Swaps in a nanobody against Thermotoga archease

The nanobody covered a glutamate-rich helix of Thermotoga archease, along with the neighboring strands and loops. All structures and the effect of every swap were inferred by computational prediction, not measured.

Target sequence: MRKPIEHTADIAYEISGNSYEELLEEARNILLEEEGIVLDTEEKEKMYPLEETEDAFFDTVNDWILEISKGWAPWRIKREGNELKVTFRKIRKKEGTEIKALTYHLLKFERDGDVLKTKVVFDT

Starting nanobody: QVQLVESGGGVVQPGRSLRLSCAASGFTVSTANIGWYRQAPGKQRELVARISVSFGSINYADSVKGRFTISRDNSKNTMYLQMNSLKPEDTAVYYCAAIAVDPRGIVELHWGQGTQVTVSS

Predicted complex (target, then binder):
């Protein structure tokens, strides 16, 4: 889940979920929605560490942003042993705002009961 | 063709309940990331509740947690939002939306037309 927060010259959200994977799903949704990404059928896979830390999240989402610049967007996220398997789809078109990076600004995991949350600030 | 049709909006007094429905066609709700969004006048659209396809995990905005419940009925290909203890701050147009795979295999975000919910003080 996400909601806009005020931030100069950037896109900012608070995201939440019941797990680290769900935070990653929200980050994926932000990328797909803000960049207006339509996915084709061709797939490829990458493996990412399942460390459940801000640093791992930062690295993973920024690698996704790099993959988008190469024409591949994250679609399916699956826990597989000690790793996350991410299935990418080839981008059919992009019609929205380019996201250039996730920053460390305000990136801090907080837990409220079963809910894990953080703010995310993207450079555009 | 993917379609999402919302219903169940209306004008209610604070503290009352409404149930929104979202009837889907052109995809199966059990295989999509589907949720409810709302947009109040002069504000950006925000996510209210989502059901993740992978494990049926449910996420709520903090402002509605404990008051709203999202659910789906796969036999009717319909998603619901039960809204209890409504507040004037819940006044908005409510949209259902899905990131869904169409019959060609193409993935795209789809939106319904929206349904107005007004909570008068």
């Amino acid at each position: 889940m996400r909601k806009p927060i005020e931030h100069t010259a950037d896109i900012a959200y608070e995201i939440s979920g019941n797990s680290y994977e769900e935070l990653l799903e929200e980050a994926r949704n932000i990328l797909l929605e803000e960049e207006g990404i339509v996915l084709d059928t061709e797939e490829k896979e990458k493996m990412y560490p399942l460390e459940e830390t801000e640093d791992a999240f930062f690295d993973t989402v920024n690698d996704w942003i790099l993959e988008i610049s190469k024409g591949w967007a994250p679609w399916r996220i699956k826990r597989e042993g000690n790793e996350l398997k991410v299935t990418f789809r080839k981008i059919r078109k992009k019609e929205g705002t380019e996201i250039k990076a996730l920053t460390y600004h305000l990136l801090k995991f907080e837990r409220d009961g079963d809910v894990l949350k953080t703010k995310v600030v993207f450079d555009t | 063709q993917v379609q999402l049709v919302e219903s169940g909006g209306g004008v209610v007094q604070p503290g009352r309940s409404l149930r929104l429905s979202c009837a889907a066609s052109g995809f199966t709700v059990s295989t999509a990331n589907i949720g409810w969004y709302r947009q109040a006048p002069g504000k950006q659209r925000e996510l209210v509740a989502r059901i993740s396809v992978s494990f049926g995990s449910i996420n709520y905005a903090d402002s509605v947690k404990g008051r709203f419940t999202i659910s789906r009925d796969n036999s009717k290909n319909t998603m619901y939002l039960q809204m209890n203890s409504l507040k004037p701050e819940d006044t908005a147009v409510y949209y259902c939306a899905a990131i869904a795979v169409d019959p060609r295999g193409i993935v795209e975000l789809h939106w319904g037309q929206g349904t107005q919910v007004t909570v008068s003080s």

Numbering runs sequentially along each chain and follows no antibody scheme. All swaps were in the binder, and each design was built on and compared with the best so far, called the reference.

Ser54Gln with Ser57Tyr, both in CDR2, appeared to boost predicted binding. Ser54 had only grazed target Glu25, whereas the longer glutamine hydrogen-bonded to the backbone of target Ile77. Position 57 traded a hydrogen bond to target Glu22 for packing against target Ser16, Gly17, Asn18 and Glu22. Neither swap could be credited alone, and both entered the reference.

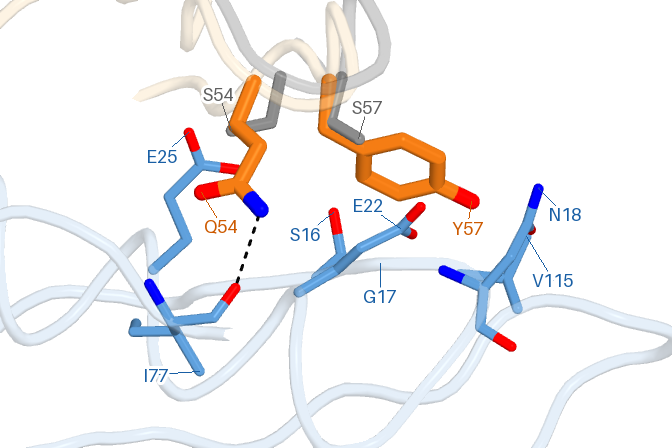
Ser57Tyr and Ser54Gln near target Ser16, Asn18, Glu22, Glu25 and Ile77, with old side chains gray, new ones orange and target residues blue. These views use one predicted model apiece and draw its polar contacts as dashes; some don't hold up in repeat predictions, and the text doesn't count them.

With Tyr57Thr in CDR2 and Leu109Thr in CDR3, the modelled interaction was severely undermined. Tyr57 had covered the target patch around Gly17, and Leu109 had rested against target Glu33. Threonine offers less packing surface than either, a possible cause, but the design could not be placed reliably on the target.

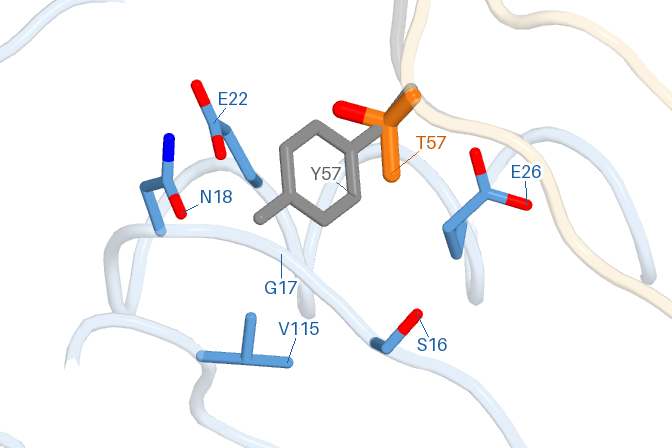
Tyr57Thr overlaid on the reference pose, beside target Ser16, Gly17, Asn18 and Glu22.

Arg50Lys in CDR2 with Gly105Tyr in CDR3 was predicted to strongly disfavor complex formation. Arg50 had formed salt bridges with target Glu26 and Glu33, and the Gly105 backbone had hydrogen-bonded to target Arg89. No dependable complex emerged. A bulky residue may have distorted the loop where glycine had allowed flexibility, though the two effects were not separable.

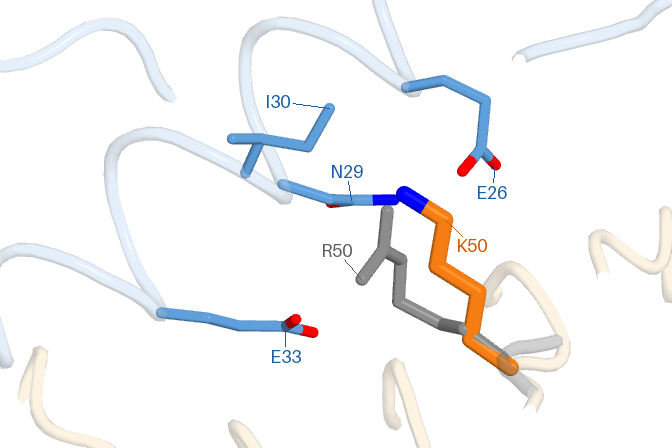
Arg50Lys overlaid on the reference pose, facing target Glu26, Asn29, Ile30 and Glu33.

Ser52Tyr with Val107Asn appeared to compromise predicted binding badly. In CDR2, Ser52 had brushed target Glu25 and Glu26. In CDR3, Val107 had paired backbone to backbone with target Leu39 and packed against both Leu39 and Trp75. The new arrangement was uncertain, but a polar amide plausibly suited that hydrophobic patch poorly, and tyrosine may have crowded the helix.

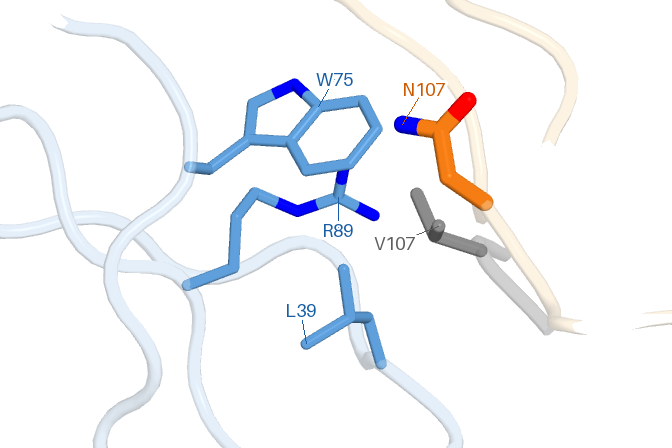
Val107Asn beside target Leu39, Trp75 and Arg89.

After Asn33Thr in CDR1 and Gln54Arg in CDR2, the computed interaction was much weaker. Binder Asn33 had hydrogen-bonded to target Asn29, and Gln54 to the backbone of target Ile77. Replacing both amides may have cost those bonds, although the variant gave no trustworthy geometry in which to check.

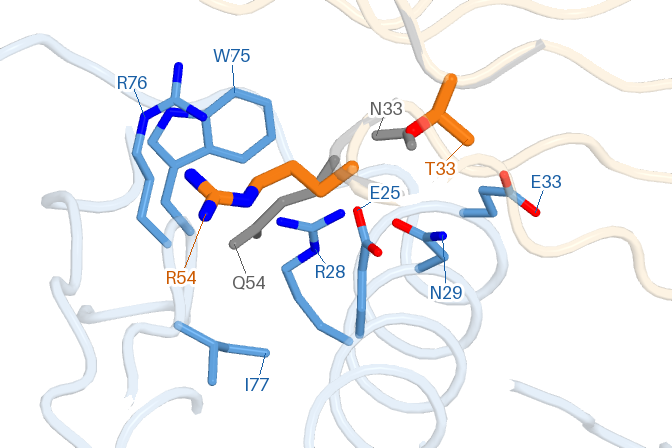
Gln54Arg and Asn33Thr overlaid on the reference pose, near target Glu25, Arg28, Asn29 and Ile77.

Tyr57His with Ile106Ala was expected to disfavor complex formation heavily. Ile106, in CDR3, had lain against target Asp40 and Arg92, and alanine removed most of that side chain. Histidine put a smaller, more polar ring where Tyr57 had packed. Lost surface in both loops was a reasonable guess, but the binder's position was unresolved.

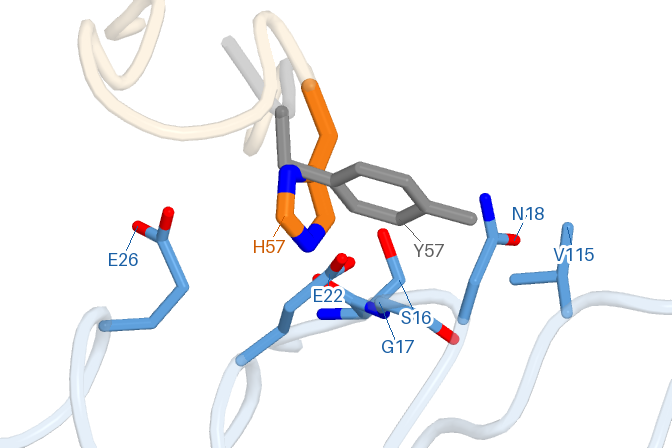
Tyr57His beside target Ser16, Gly17, Asn18 and Glu22.

Arg50Lys with Tyr57Ser appeared to boost predicted binding greatly. The binder shifted: Lys50 formed salt bridges with target Glu25 and Glu26, where arginine had reached Glu26 and Glu33, and Ser57 recovered its hydrogen bond to target Glu22. Binder Tyr37 and Asn59 lost hydrogen bonds to target Glu33 and Ser16, respectively, and binder Ile99 left target Leu32. A better polar fit to the acidic helix may have outweighed those losses. This design became the reference.

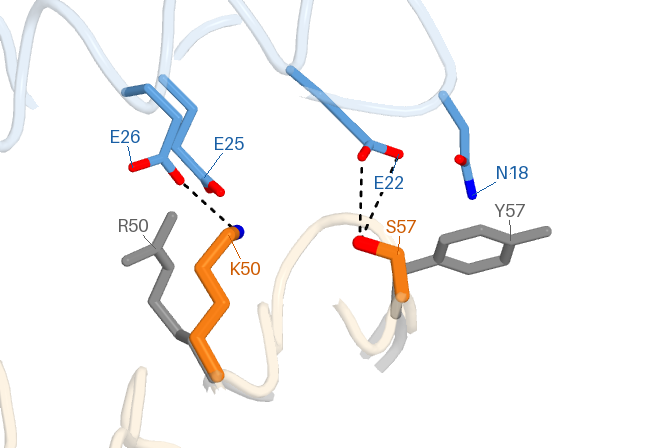
Arg50Lys and Tyr57Ser near target Asn18, Glu22, Glu25 and Glu26, with the old binder overlaid on the new pose.

Due to Asn33Gly and Ser57Gly, the modelled interaction was sharply undermined. Binder position 33 lost its light touch on target Glu25 and Arg28, while Gly57 bonded to target Glu22 through its backbone. The binder moved, bringing its Ile99 onto target Asn29 and its Val101 onto target Trp75, but breaking the bridge from Lys50 to target Glu25. The glycines may also have loosened their loops.

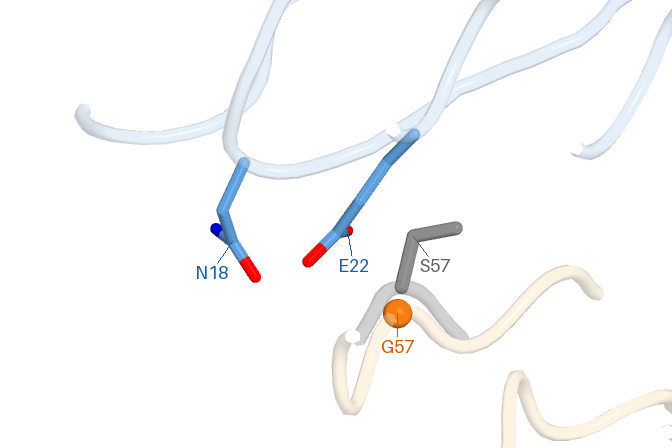
Ser57Gly near target Asn18 and Glu22, with the old binder overlaid on the new pose.

Ser57Thr with Ala100Val was computed to make complex formation far less favorable. Threonine kept the hydrogen bond to target Glu22, CDR3 position 100 had no consistent target contact before or after, and binder Trp111 gained packing against target Glu33. The contacts did not explain the drop.

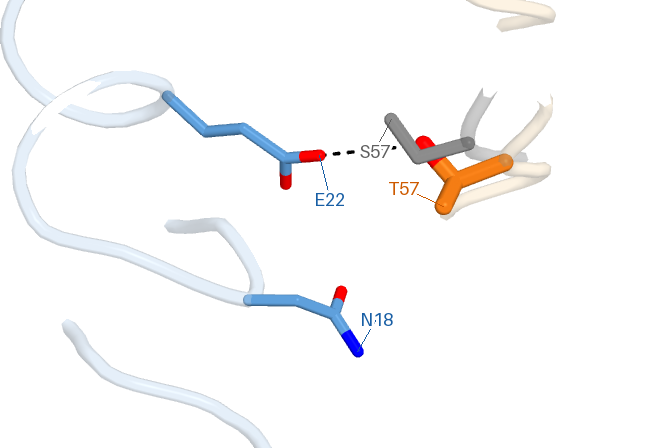
Ser57Thr beside target Asn18 and Glu22.

Asn33Trp with Leu109Asn appeared to compromise predicted binding severely. Binder Asn33 had sat just within reach of target Glu25 and Arg28, perhaps with too little room for an indole. Asparagine also replaced the nonpolar Leu109 surface against target Glu33. Without a credible bound structure, either explanation remained tentative.

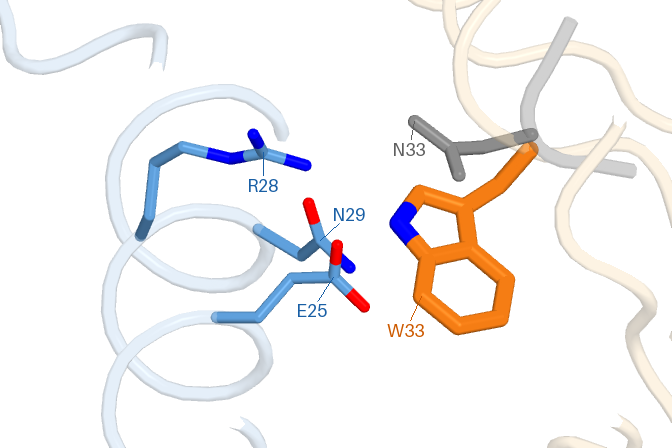
Asn33Trp overlaid on the reference pose, near target Glu25, Arg28 and Asn29.

With Ile99Trp and Glu108Arg, both in CDR3, the computed interaction was greatly weakened. Trp99 kept the contact with target Trp75 and added Leu32. Arg108 still lay against target Val38, but brought a positive charge close to target Lys93. Repulsion there may have contributed, as may the bulk of tryptophan.

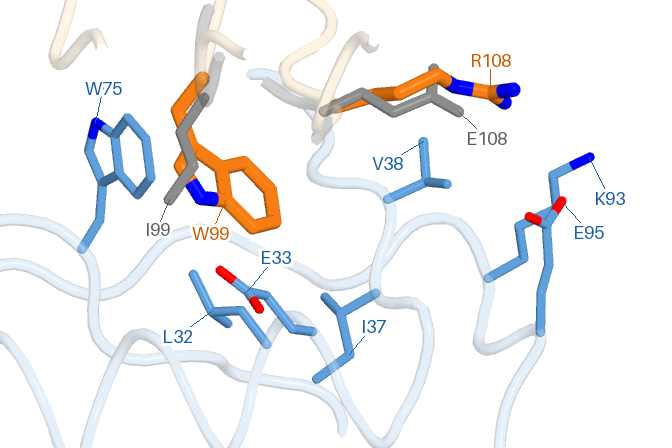
Ile99Trp and Glu108Arg among target Leu32, Val38, Trp75 and Lys93.

Phe55Val with Gly105Tyr was predicted to strongly disfavor complex formation. The Phe55 ring in CDR2 had stretched over target Glu21, Glu22 and Glu25, a span probably beyond valine. As in the earlier Gly105Tyr design, no reliable placement was found, which cast suspicion on that swap without isolating it.

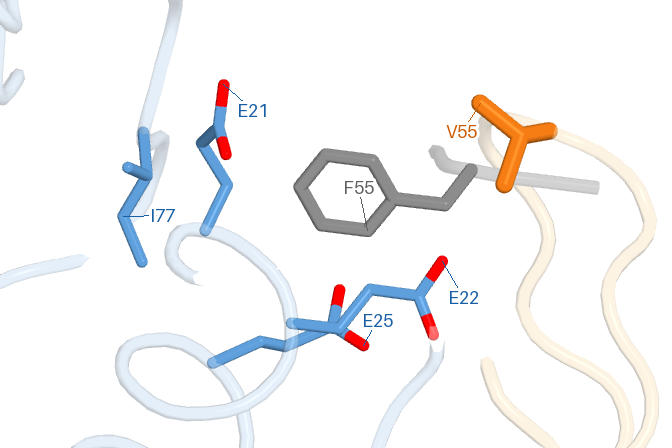
Phe55Val overlaid on the reference pose, beside target Glu21, Glu22, Glu25 and Ile77.

Lys50Arg with Leu109Ala appeared to boost predicted binding. The pose shifted, and Arg50 bridged to target Glu26 and Glu33 and packed against Asn29, giving up the Glu25 bridge. Ala109 still touched target Glu33. Framework Tyr37 regained its hydrogen bond to that glutamate and packed against it and target Tyr13. The smaller alanine may have eased this approach. Both swaps were carried into the reference.

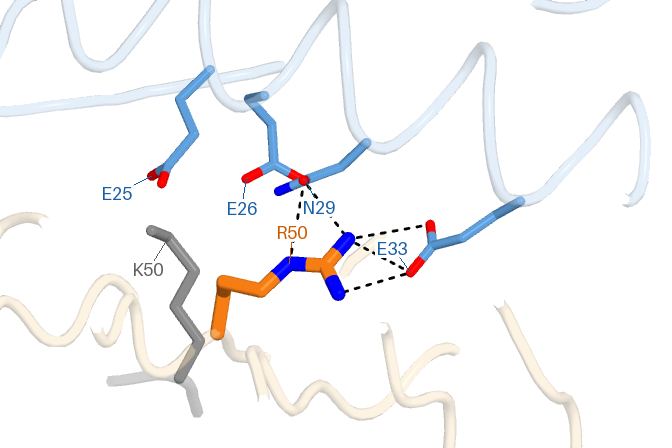
Lys50Arg facing target Glu25, Glu26, Asn29 and Glu33.

Due to Phe55Met and Ile99Leu, the modelled interaction was undermined. Methionine covered the same target glutamates as phenylalanine, while Leu99 kept target Leu32 and Trp75 but lost Asn29 and Glu33. Binder Gln54 gained a hydrogen bond to target Arg28 and contact with Arg76, and binder Asp62 no longer sat near the like charge of target Glu14. These gains apparently did not offset the reduced packing at 99 or the loss of a rigid ring at 55.

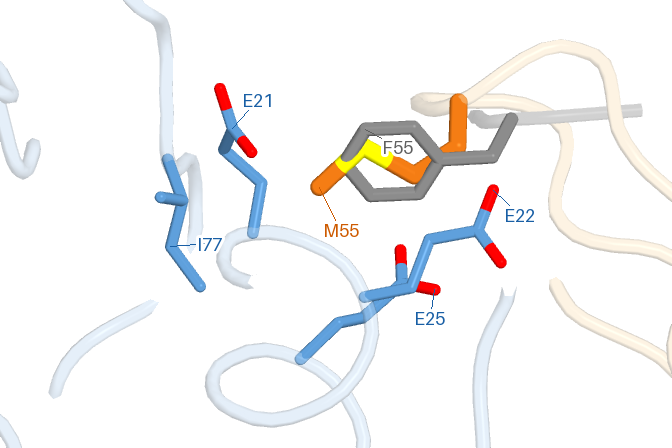
Phe55Met beside target Glu21, Glu22, Glu25 and Ile77.

Ser52Asn with Asn59Gln, both in CDR2, likely left predicted complex formation about unchanged. Position 52 exchanged its hydrogen bond to target Glu25 for bonds to Glu26 and Asn29. Where Asn59 had only skimmed the surface, Gln59 hydrogen-bonded to target Ser16 and Asn18 and packed against Ser16 and Gly17. The new bonds may merely have repaid the cost of displacing water. The reference stood.

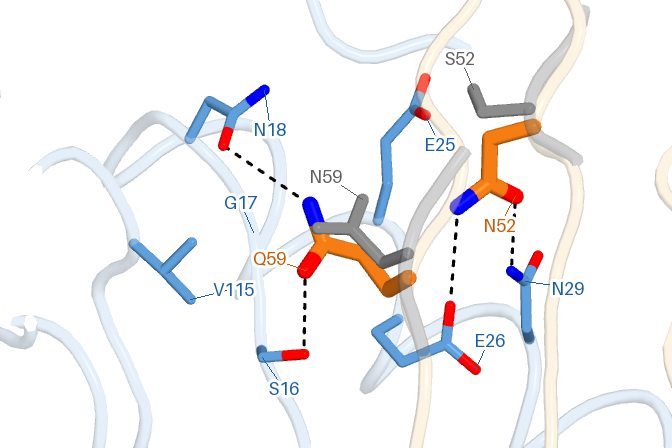
Asn59Gln and Ser52Asn near target Ser16, Asn18, Glu25, Glu26 and Asn29.

The best design overall was the one produced by Lys50Arg with Leu109Ala. It differed from the start only by Ser54Gln and Leu109Ala, and its predicted binding was far better.

Final nanobody: QVQLVESGGGVVQPGRSLRLSCAASGFTVSTANIGWYRQAPGKQRELVARISVQFGSINYADSVKGRFTISRDNSKNTMYLQMNSLKPEDTAVYYCAAIAVDPRGIVEAHWGQGTQVTVSS

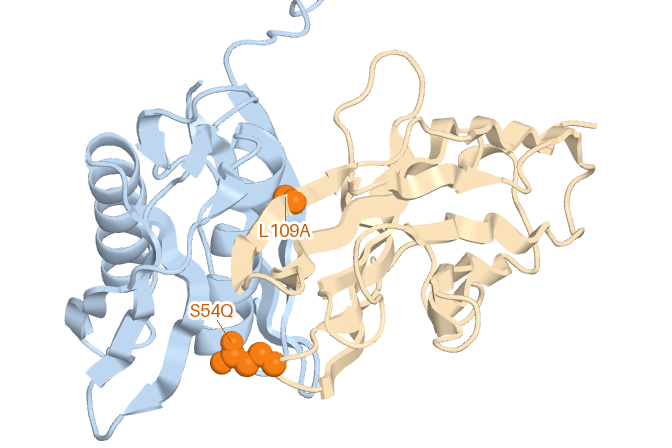
The final complex, with the target pale blue, the binder pale orange and the side chains that differ from the start as orange spheres.

Because swaps came in pairs, preferences at single positions remained inferences. Along the target's acidic helix, the predictions favored a positive residue at binder position 50, best as arginine alongside Ala109, with binder Tyr37 and Trp111 also meeting target Glu33. Elsewhere in CDR2 they favored serine or asparagine at 52, glutamine at 54 reaching the target backbone, phenylalanine at 55 across the glutamates, and serine at 57 bonding to target Glu22. In CDR3 they favored branched hydrophobic residues: Ile99 and Val107 around target Trp75, with Val107 also paired to the target Leu39 backbone, and Ile106 against target Asp40 and Arg92.

The predictions disfavored designs that replaced binder Asn33, put large aromatics at 52, 99 or 105, made 107 or 109 polar, or set a positive charge beside target Lys93. Glycine and threonine at 57 also appeared only in much poorer designs, so keeping a hydrogen bond, or adding contacts elsewhere, was not enough to improve predicted binding.